Shaping an antibody against an LprI-like protein from Pantoea

A lysine sits in a loop between helices on our target, offering both a positive charge and a long hydrocarbon stem. The target is a lysozyme inhibitor LprI-like N-terminal domain-containing protein from Pantoea, and the binder is an antibody Fv.

Target sequence: MKKGIIVFLFFGVLQNYANAQDVCGKAVNDGEVFSCFNSAKQAAEKTLNEEYIAAKNRIAAEYSASPADLQSYTSTLTESQRGWLKYRDGQCNLESFMAEKGTVTYDTLKDKCVARVDLERVEQLKAIPYE

Starting antibody: VH: DVQLQESGPSLVKPSQTLSLTCSVTGDSIGGDYWSWIRKFPGNRLEYMGYVDYDGSTRYNPSLKSRISITRDTSKNQYYLDLNSVTTEDTATYYCANTGRGYWGQGTLVTVSA VL: DIVLTQSPATLSVTPGNSVSLSCRASQSISFAVHWYQQKSHESPRLLIKYESIRQSGIPSRFSGSGSGTDFTLSINSVETEDFGMYFCQQGTEFPPTFGGGTKLEIK

Predicted complex (target, then binder):
């Protein structure tokens, strides 16, 4: 019964994972590829920061009558986000491993990875708070 | 928002080692590569080198026998050691993440007897 | 090392006018030029990456152009906040190298 829902969610995650790569696939040289992924990364960072703030505001509204729960949920989210940032750094270092620092290839691979991982996290943050 | 801040002595005697610290806030240094750059009197900029997320380094060949860049991820700091300084090493020293365009405010180090 | 030569060394301009700053490389650097602004007592600020890619928060009056060995930073309608030093940097080979700078000052 719930197997179909799991497949749909997994397909949705894969679809989001490929979207920035598909949009930038029309670029015809390294400069255009970099420009496209750099723009995608900047947009993803903005969306991530906005959703993190929105998630904190939803927690504040949900737990306004319980200061202890508000503080505990907010601090747990903060620690979760810090752990996620370490994950993003490691993953994007893996995806850029073979590229020389300071080159357009390195910069492009880092931006491509950050854009994708950020948007995956945005979807997780949109579900907060759980209930 | 990422911030970098240099600290260390403003005066170093010739033949001594210049040692500087870069303190980073707003991001972990363990995820990226981090650089030292200096600006001489007369506005000439020189890229000194970087330390990467795994502790590996790359140095400007003009400095490789005298320079060491290290880090401490638990303190979120990275360091510059420049050995055997002369008056020609007088400069403003910057720590930076050049790929992301973040620079410290710079610290003037004077090498004088 | 790749030598970057910036000209002019000093450029005097009345606010509202437009200017172009030149950076010439000793060998081809393709499109791998970056432009920085540095005001007095401030850290360098990255304006343009890879010849023409304006960084987040940089006003649209800044633009970059050129290729190979000859590069230009253009400032449309200079504002009083734009006065200061401008540096180019190459990103094609290690170590990265910088130009000597152009000082933009009020006429």
């Amino acid at each position: 019964m719930k197997k179909g829902i799991i497949v749909f969610l997994f397909f949705g995650v894969l679809q989001n994972y490929a979207n920035a790569q598909d949009v930038c696939g029309k670029a015809v040289n390294d400069g255009e590829v970099f420009s496209c992924f750099n723009s995608a990364k900047q947009a993803a960072e903005k969306t991530l920061n906005e959703e993190y703030i929105a998630a904190k505001n939803r927690i504040a509204a949900e737990y306004s009558a319980s200061p202890a729960d508000l503080q505990s949920y907010t601090s747990t989210l903060t620690e979760s986000q810090r752990g996620w940032l370490k994950y993003r750094d490691g993953q994007c270092n893996l995806e850029s491993f073979m590229a020389e620092k300071g080159t357009v290839t390195y910069d492009t691979l880092k931006d491509k990875c950050v854009a994708r991982v950020d948007l995956e996290r945005v979807e997780q943050l949109k579900a907060i708070p759980y209930e | 928002d990422v911030q970098l801040q240099e600290s260390g002595p403003s005066l170093v005697k010739p033949s001594q080692t210049l040692s500087l610290t870069c303190s980073v806030t707003g991001d972990s240094i363990g995820g990226d590569y981090w650089s030292w750059i200096r600006k001489f009197p007369g506005n000439r900029l020189e890229y000194m080198g970087y330390v990467d997320y795994d502790g590996s380094t790359r140095y400007n060949p003009s400095l490789k026998s005298r320079i060491s860049i290290t880090r401490d991820t638990s303190k979120n700091q990275y360091y510059l050691d420049l050995n055997s300084v002369t008056t020609e090493d007088t400069a403003t020293y910057y720590c930076a993440n050049t790929g992301r365009g973040y620079w410290g405010q710079g610290t003037l180090v004077t090498v004088s007897a | 090392d790749i030598v970057l030569t910036q000209s002019p060394a000093t450029l005097s301009v009345t606010p509202g006018n437009s200017v172009s700053l030149s950076c010439r490389a000793s060998q081809s650097i393709s499109f791998a030029v970056h432009w920085y602004q540095q005001k007095s007592h401030e850290s360098p600020r990255l304006l343009i990456k890879y010849e023409s890619i304006r960084q987040s928060g940089i006003p649209s009056r800044f633009s970059g152009s050129g290729s190979g060995t000859d590069f230009t930073l253009s400032i449309n309608s200079v504002e009083t906040e734009d006065f200061g030093m401008y540096f180019c940097q190459q990103g094609t080979e290690f170590p990265p190298t910088f130009g000597g700078g152009t000082k933009l000052e009020i006429k």

That lysine is K101. Heavy and light chain residues carry the prefixes H: and L:, target residues carry none, and numbering is sequential along each chain. Nothing here is measured in a lab: structures are predicted, and a model's score for the interface decides each outcome. Each mutant is built from, and compared with, the best design so far.

1. What does L:Y50F + L:I53P do in CDR-L2? Prediction: the mutant is far inferior by the score, with no reliable pose. L:Y50 lies against F34, V104 and D107, and hydrogen-bonds to D107 and the backbone of G102, T103 and V104. Phenylalanine lacks its hydroxyl, while proline may distort the loop where L:I53 meets F34 and S35.

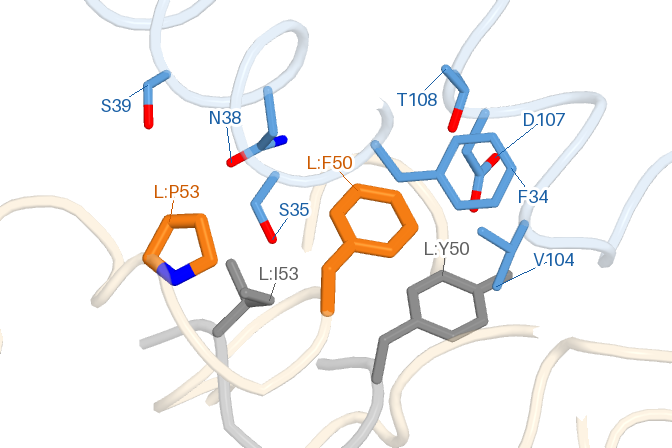
L:Y50F + L:I53P near F34, S35, V104 and D107, with old side chains gray, new ones orange and target residues blue. In every panel, a dashed line is a polar contact in that particular model; a bond that most other predictions lack is treated as absent in the text.

2. How does H:G30P + H:Y33T + L:S56Q fare? Prediction: we expect a much weaker binder, and the model cannot place it confidently. H:G30 only grazes N93, as L:S56 does Q42. H:Y33 rests against K101 and Y106, so shrinking it to threonine is a plausible cost.

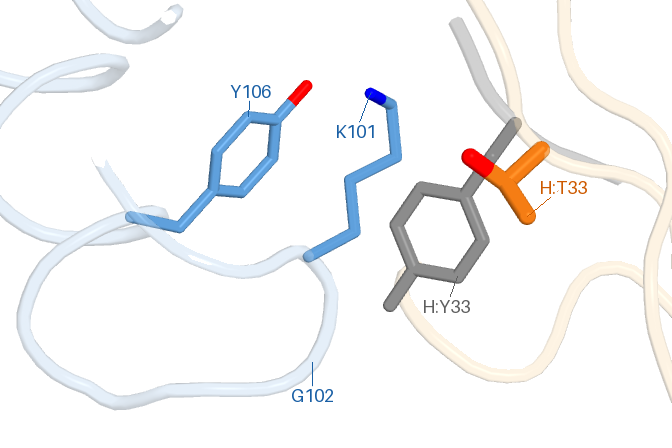
H:Y33T beside K101, G102 and Y106.

3. What about H:G31S + H:D52E + H:Y53N? Prediction: by the score it is far inferior, and its placement is uncertain. The H:G31 backbone hydrogen-bonds to N93 and K110, H:D52 pairs with K101, and H:Y53 covers N93. Glutamate keeps the charge but reaches farther, and asparagine gives up the ring; either might matter.

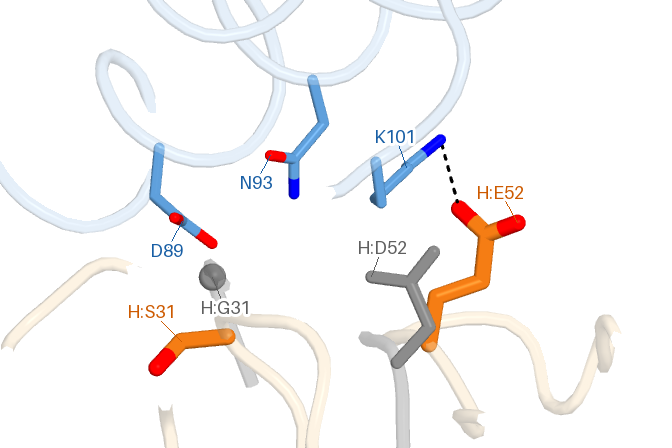
H:G31S + H:D52E near D89, N93 and K101.

4. Where does H:Y33L + L:Y50K lead? Prediction: to a binder expected to be much weaker, with no dependable pose. Both swaps remove aromatic rings, one from K101 and Y106, the other from F34 and V104. Lysine could in principle pair with D107, but offers no flat face.

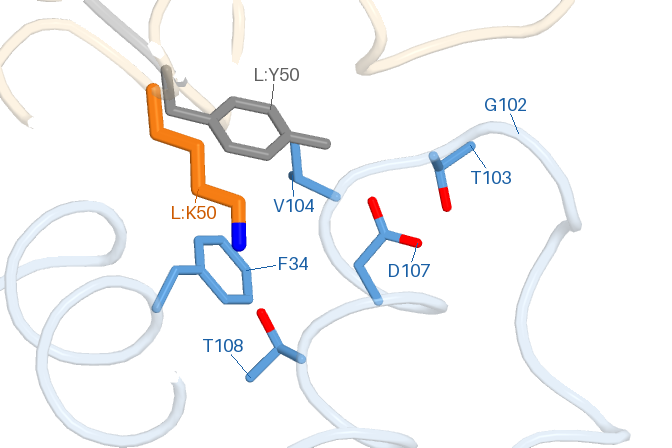
L:Y50K near F34, V104 and D107.

5. And H:R58K + L:A32D? Prediction: this mutant is superior by the score and becomes the best design so far. In CDR-H2, lysine keeps arginine's salt bridge with E100, while L:32 makes no steady contact either way. New hydrogen bonds link H:S28 to D89, the H:G30 backbone to N93, and H:D32 to Y106. The swaps' own contacts do not explain the gain.

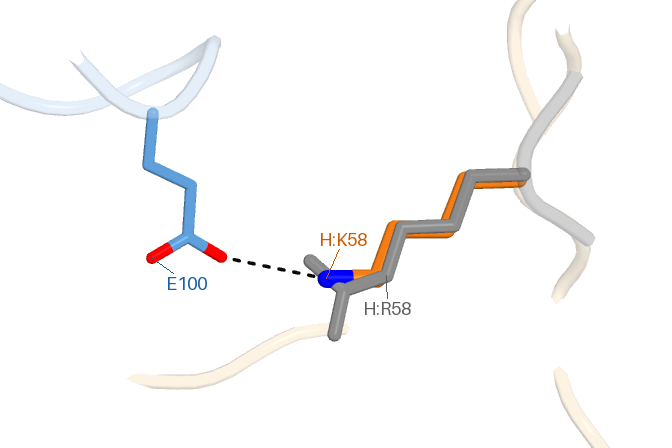
H:R58K beside E100.

6. What follows from H:D32N + L:Y50R? Prediction: a much weaker binder is expected. Arginine stays against V104 and forms a salt bridge with D30, but the tyrosine's hydrogen bonds and F34 contact vanish. H:N32 loses the hydrogen bond to Y106. The new charge pair apparently cannot cover these losses.

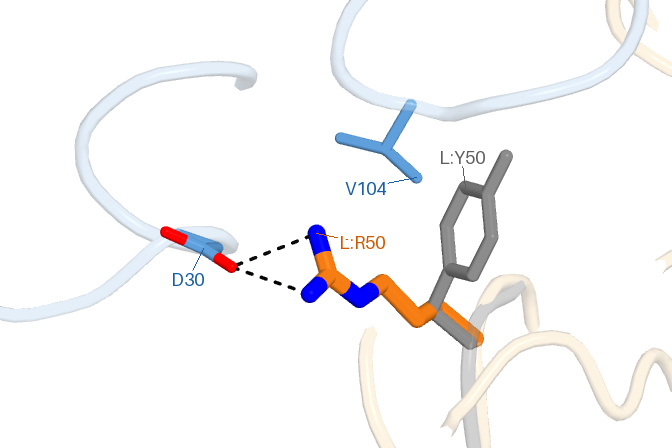
L:Y50R near D30 and V104, with the old binder laid onto the new pose.

7. How does CDR-H1 respond to H:S28T + H:G31S + H:Y33H? Prediction: the result is far inferior by the score, and no convincing complex emerges. The original residues hydrogen-bond to D89, K110 and the G102 backbone, respectively. Histidine's smaller, more polar ring may cover K101 and Y106 less well than tyrosine's.

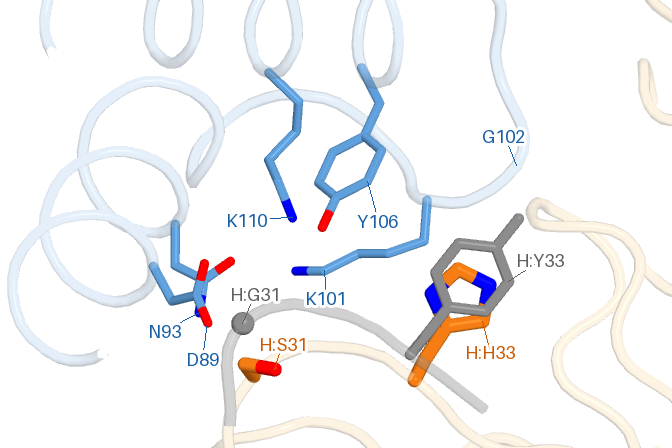
H:G31S + H:Y33H near N93, K101, Y106 and K110.

8. What happens with H:G31R + H:D32A? Prediction: expect a much weaker binder, without a trustworthy pose. Alanine cannot keep aspartate's hydrogen bond to Y106. Arginine brings a positive charge where the glycine backbone meets K110, which might add repulsion.

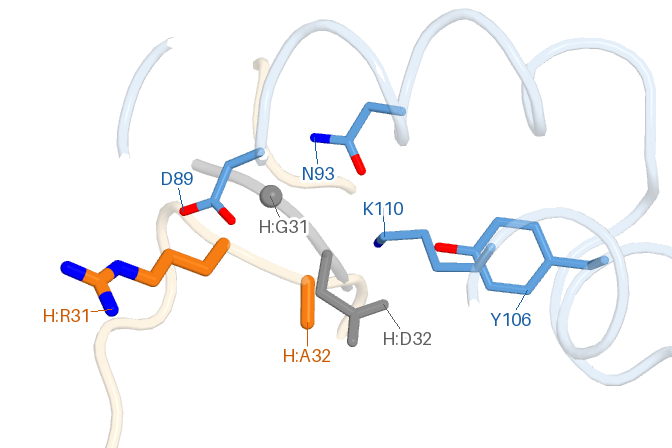
H:G31R + H:D32A near D89, Y106 and K110.

9. What of H:G31V + H:Y33Q + H:R100L? Prediction: the score rates it far inferior, and the docking is unresolved. Valine adds a branched side chain near K110, and glutamine takes the ring away from K101 and Y106. In CDR-H3, leucine removes a like charge near K41 but also a salt bridge with D111.

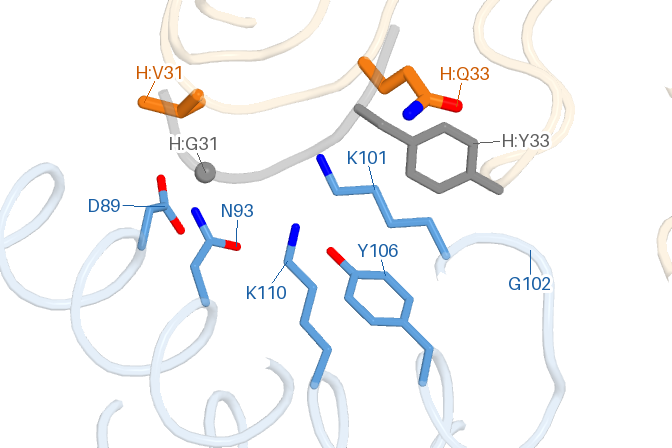
H:G31V + H:Y33Q near K101, Y106 and K110.

10. How does H:D27A + H:G31K + H:D32N compare? Prediction: it is expected to bind much more weakly, and finds no settled position. Removing H:D27's negative charge near D89 should ease repulsion. Any benefit may be outweighed by adding lysine near K110 or altering Y106's partner, H:D32.

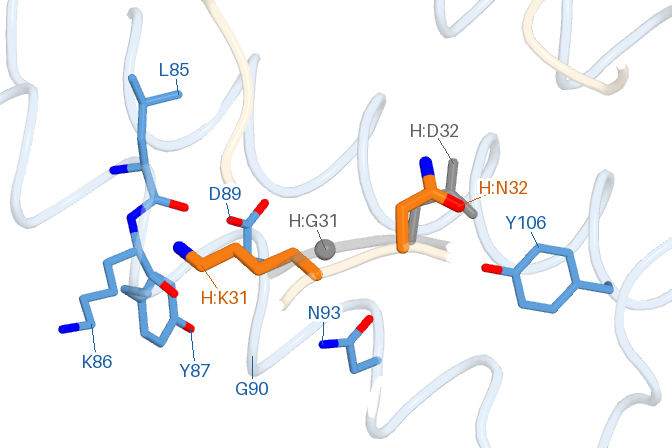
H:G31K + H:D32N near K86, D89, N93 and Y106, with the mutant laid onto the earlier design's pose.

11. What comes of H:D32N + H:Y53V + L:F31V? Prediction: a mutant far inferior by the score, with no credible pose. The valines replace rings that lie against N93 and, in CDR-L1, against D30 and V104. Every mutant lacking H:D32 has fallen sharply, though always with other swaps present.

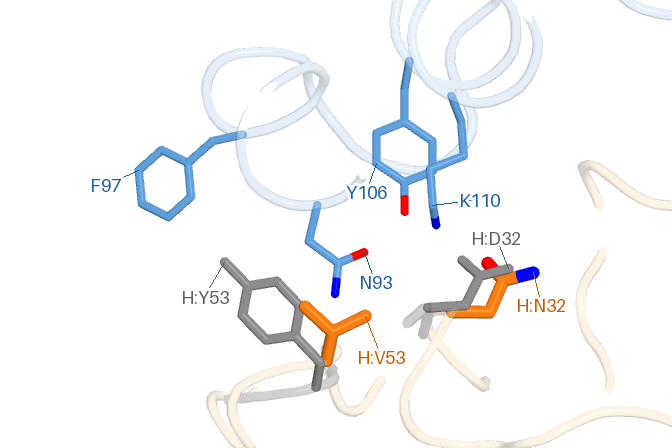
H:D32N + H:Y53V near N93, F97, Y106 and K110.

12. What if we make L:K49I + L:Q55N? Prediction: the binder is expected to be much weaker, and the model cannot seat it reliably. L:K49, a framework residue, leans on F34 and forms a salt bridge with D107, which isoleucine cannot do. L:Q55 has no steady contact, so the lost charge is the likelier cause.

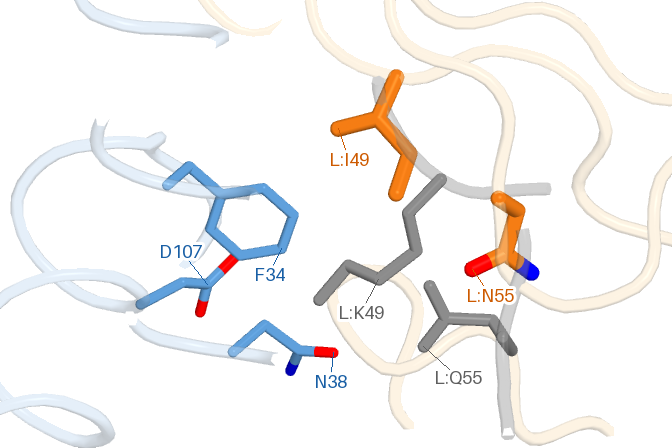
L:K49I + L:Q55N near F34, N38 and D107.

13. How about H:S28D + H:G31L + L:I53T? Prediction: we expect a stronger binder, and it becomes the best design so far. Leucine settles against K86 and D89, its backbone bonding to N93 rather than K110. Threonine keeps F34 and S35 and adds N38, while the L:R54 backbone bonds to Q42. H:D28 merely brushes K86, and H:28, H:G30, H:D32 and H:Y33 lose their hydrogen bonds. Broader packing may compensate. Evidently H:31 need not be glycine, though mutants with serine, arginine, valine or lysine there fell.

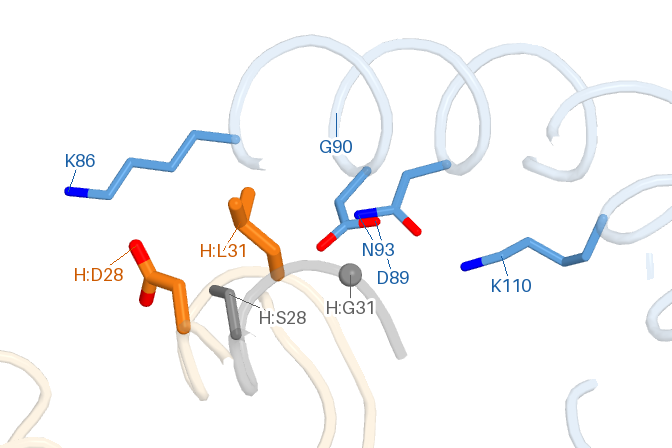
H:G31L + H:S28D near K86, D89, N93 and K110.

14. What does H:Y33R + H:Y53F give? Prediction: it is far inferior by the score, and the antibody binds in a different modelled pose. H:R33 has no steady contact, and H:F53 lies on L85, K86 and D89 instead of N93 and K101. Both tyrosines had touched K101, so replacing one with a positive residue may help dislodge that grip.

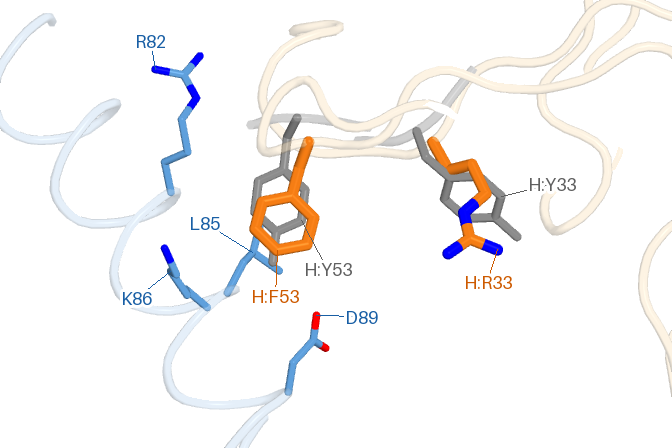
H:Y53F + H:Y33R near L85, K86 and D89, with the old binder laid onto the new pose.

15. And H:Y33W + L:S30D? Prediction: superior by the score, this is now the best design so far. Tryptophan keeps K101 and Y106 and also lies against G102, whose lack of a side chain leaves room for a broad ring. L:30 makes no steady contact before or after, so tryptophan is the likelier contributor, although it is not tested alone.

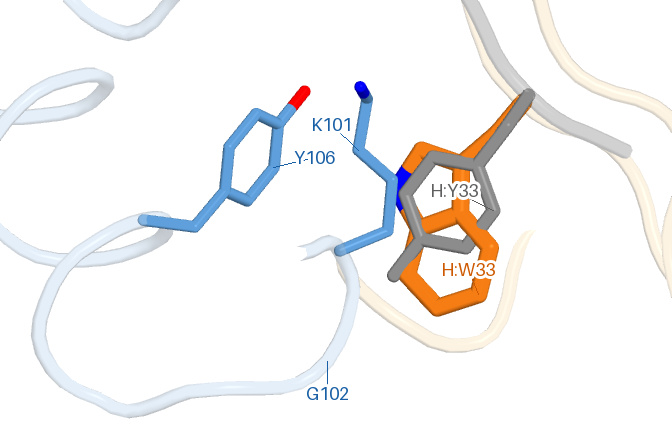
H:Y33W beside K101, G102 and Y106.

16. Where does H:W33Y + H:Y53T leave us? Prediction: with an expected weaker binder. Returning to tyrosine gives up the packing against G102, and threonine only skims N93 and K101, which H:Y53 had covered. Both swaps shrink the surface around K101, so they may share the cost.

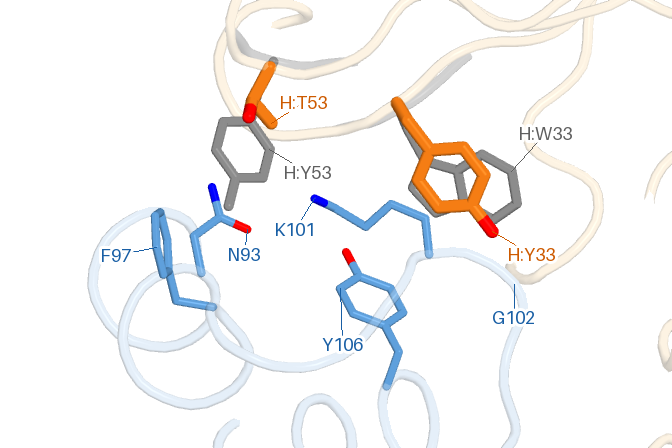
H:W33Y + H:Y53T near N93, K101, G102 and Y106.

17. What results from H:Y53D + L:K49R? Prediction: the mutant is far inferior by the score. Arginine preserves the contacts with F34 and D107. Aspartate gains a salt bridge with K101 but loses the ring's packing there and on N93, and H:W33 loses Y106. With H:D52 already pairing with K101, a ring may be worth more than another charge.

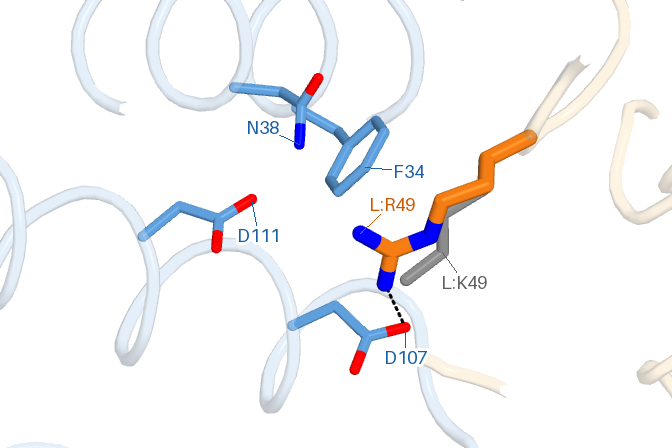
L:K49R near F34, N38, D107 and D111.

The best design overall is mutant 15, carrying H:S28D + H:G31L + H:Y33W + H:R58K + L:S30D + L:A32D + L:I53T. It is far superior to the start by the score, and its predicted interface is confident.

Final antibody: VH: DVQLQESGPSLVKPSQTLSLTCSVTGDDIGLDWWSWIRKFPGNRLEYMGYVDYDGSTKYNPSLKSRISITRDTSKNQYYLDLNSVTTEDTATYYCANTGRGYWGQGTLVTVSA VL: DIVLTQSPATLSVTPGNSVSLSCRASQSIDFDVHWYQQKSHESPRLLIKYESTRQSGIPSRFSGSGSGTDFTLSINSVETEDFGMYFCQQGTEFPPTFGGGTKLEIK

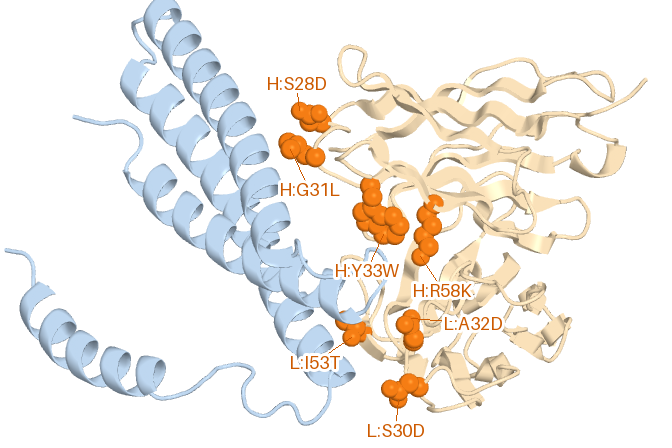
The final complex, with the target pale blue, the binder pale orange and side chains that differ from the start as orange spheres.

What does this target want? Since the swaps come in groups, each preference is an inference. Around K101, the predictions favor aromatic packing from H:W33, H:Y50 and H:Y53, with one salt bridge from H:D52. Beside it, they favor a positive H:58 for E100 and leucine at H:31 against K86 and D89.

On the light chain, they favor L:Y50 for both packing and hydrogen bonds around F34, V104 and D107, supported by a positive L:49. L:F31 covers D30, G31 and V104, while the small, polar L:T53 touches F34 and N38 and hydrogen-bonds to S35.

The predictions argue against smaller or charged replacements for the rings at H:33, H:53 and L:50, and against losing H:D32 or the charge at L:49. Here, mutants that trade a well-packed ring for a new salt bridge are expected to be much weaker binders.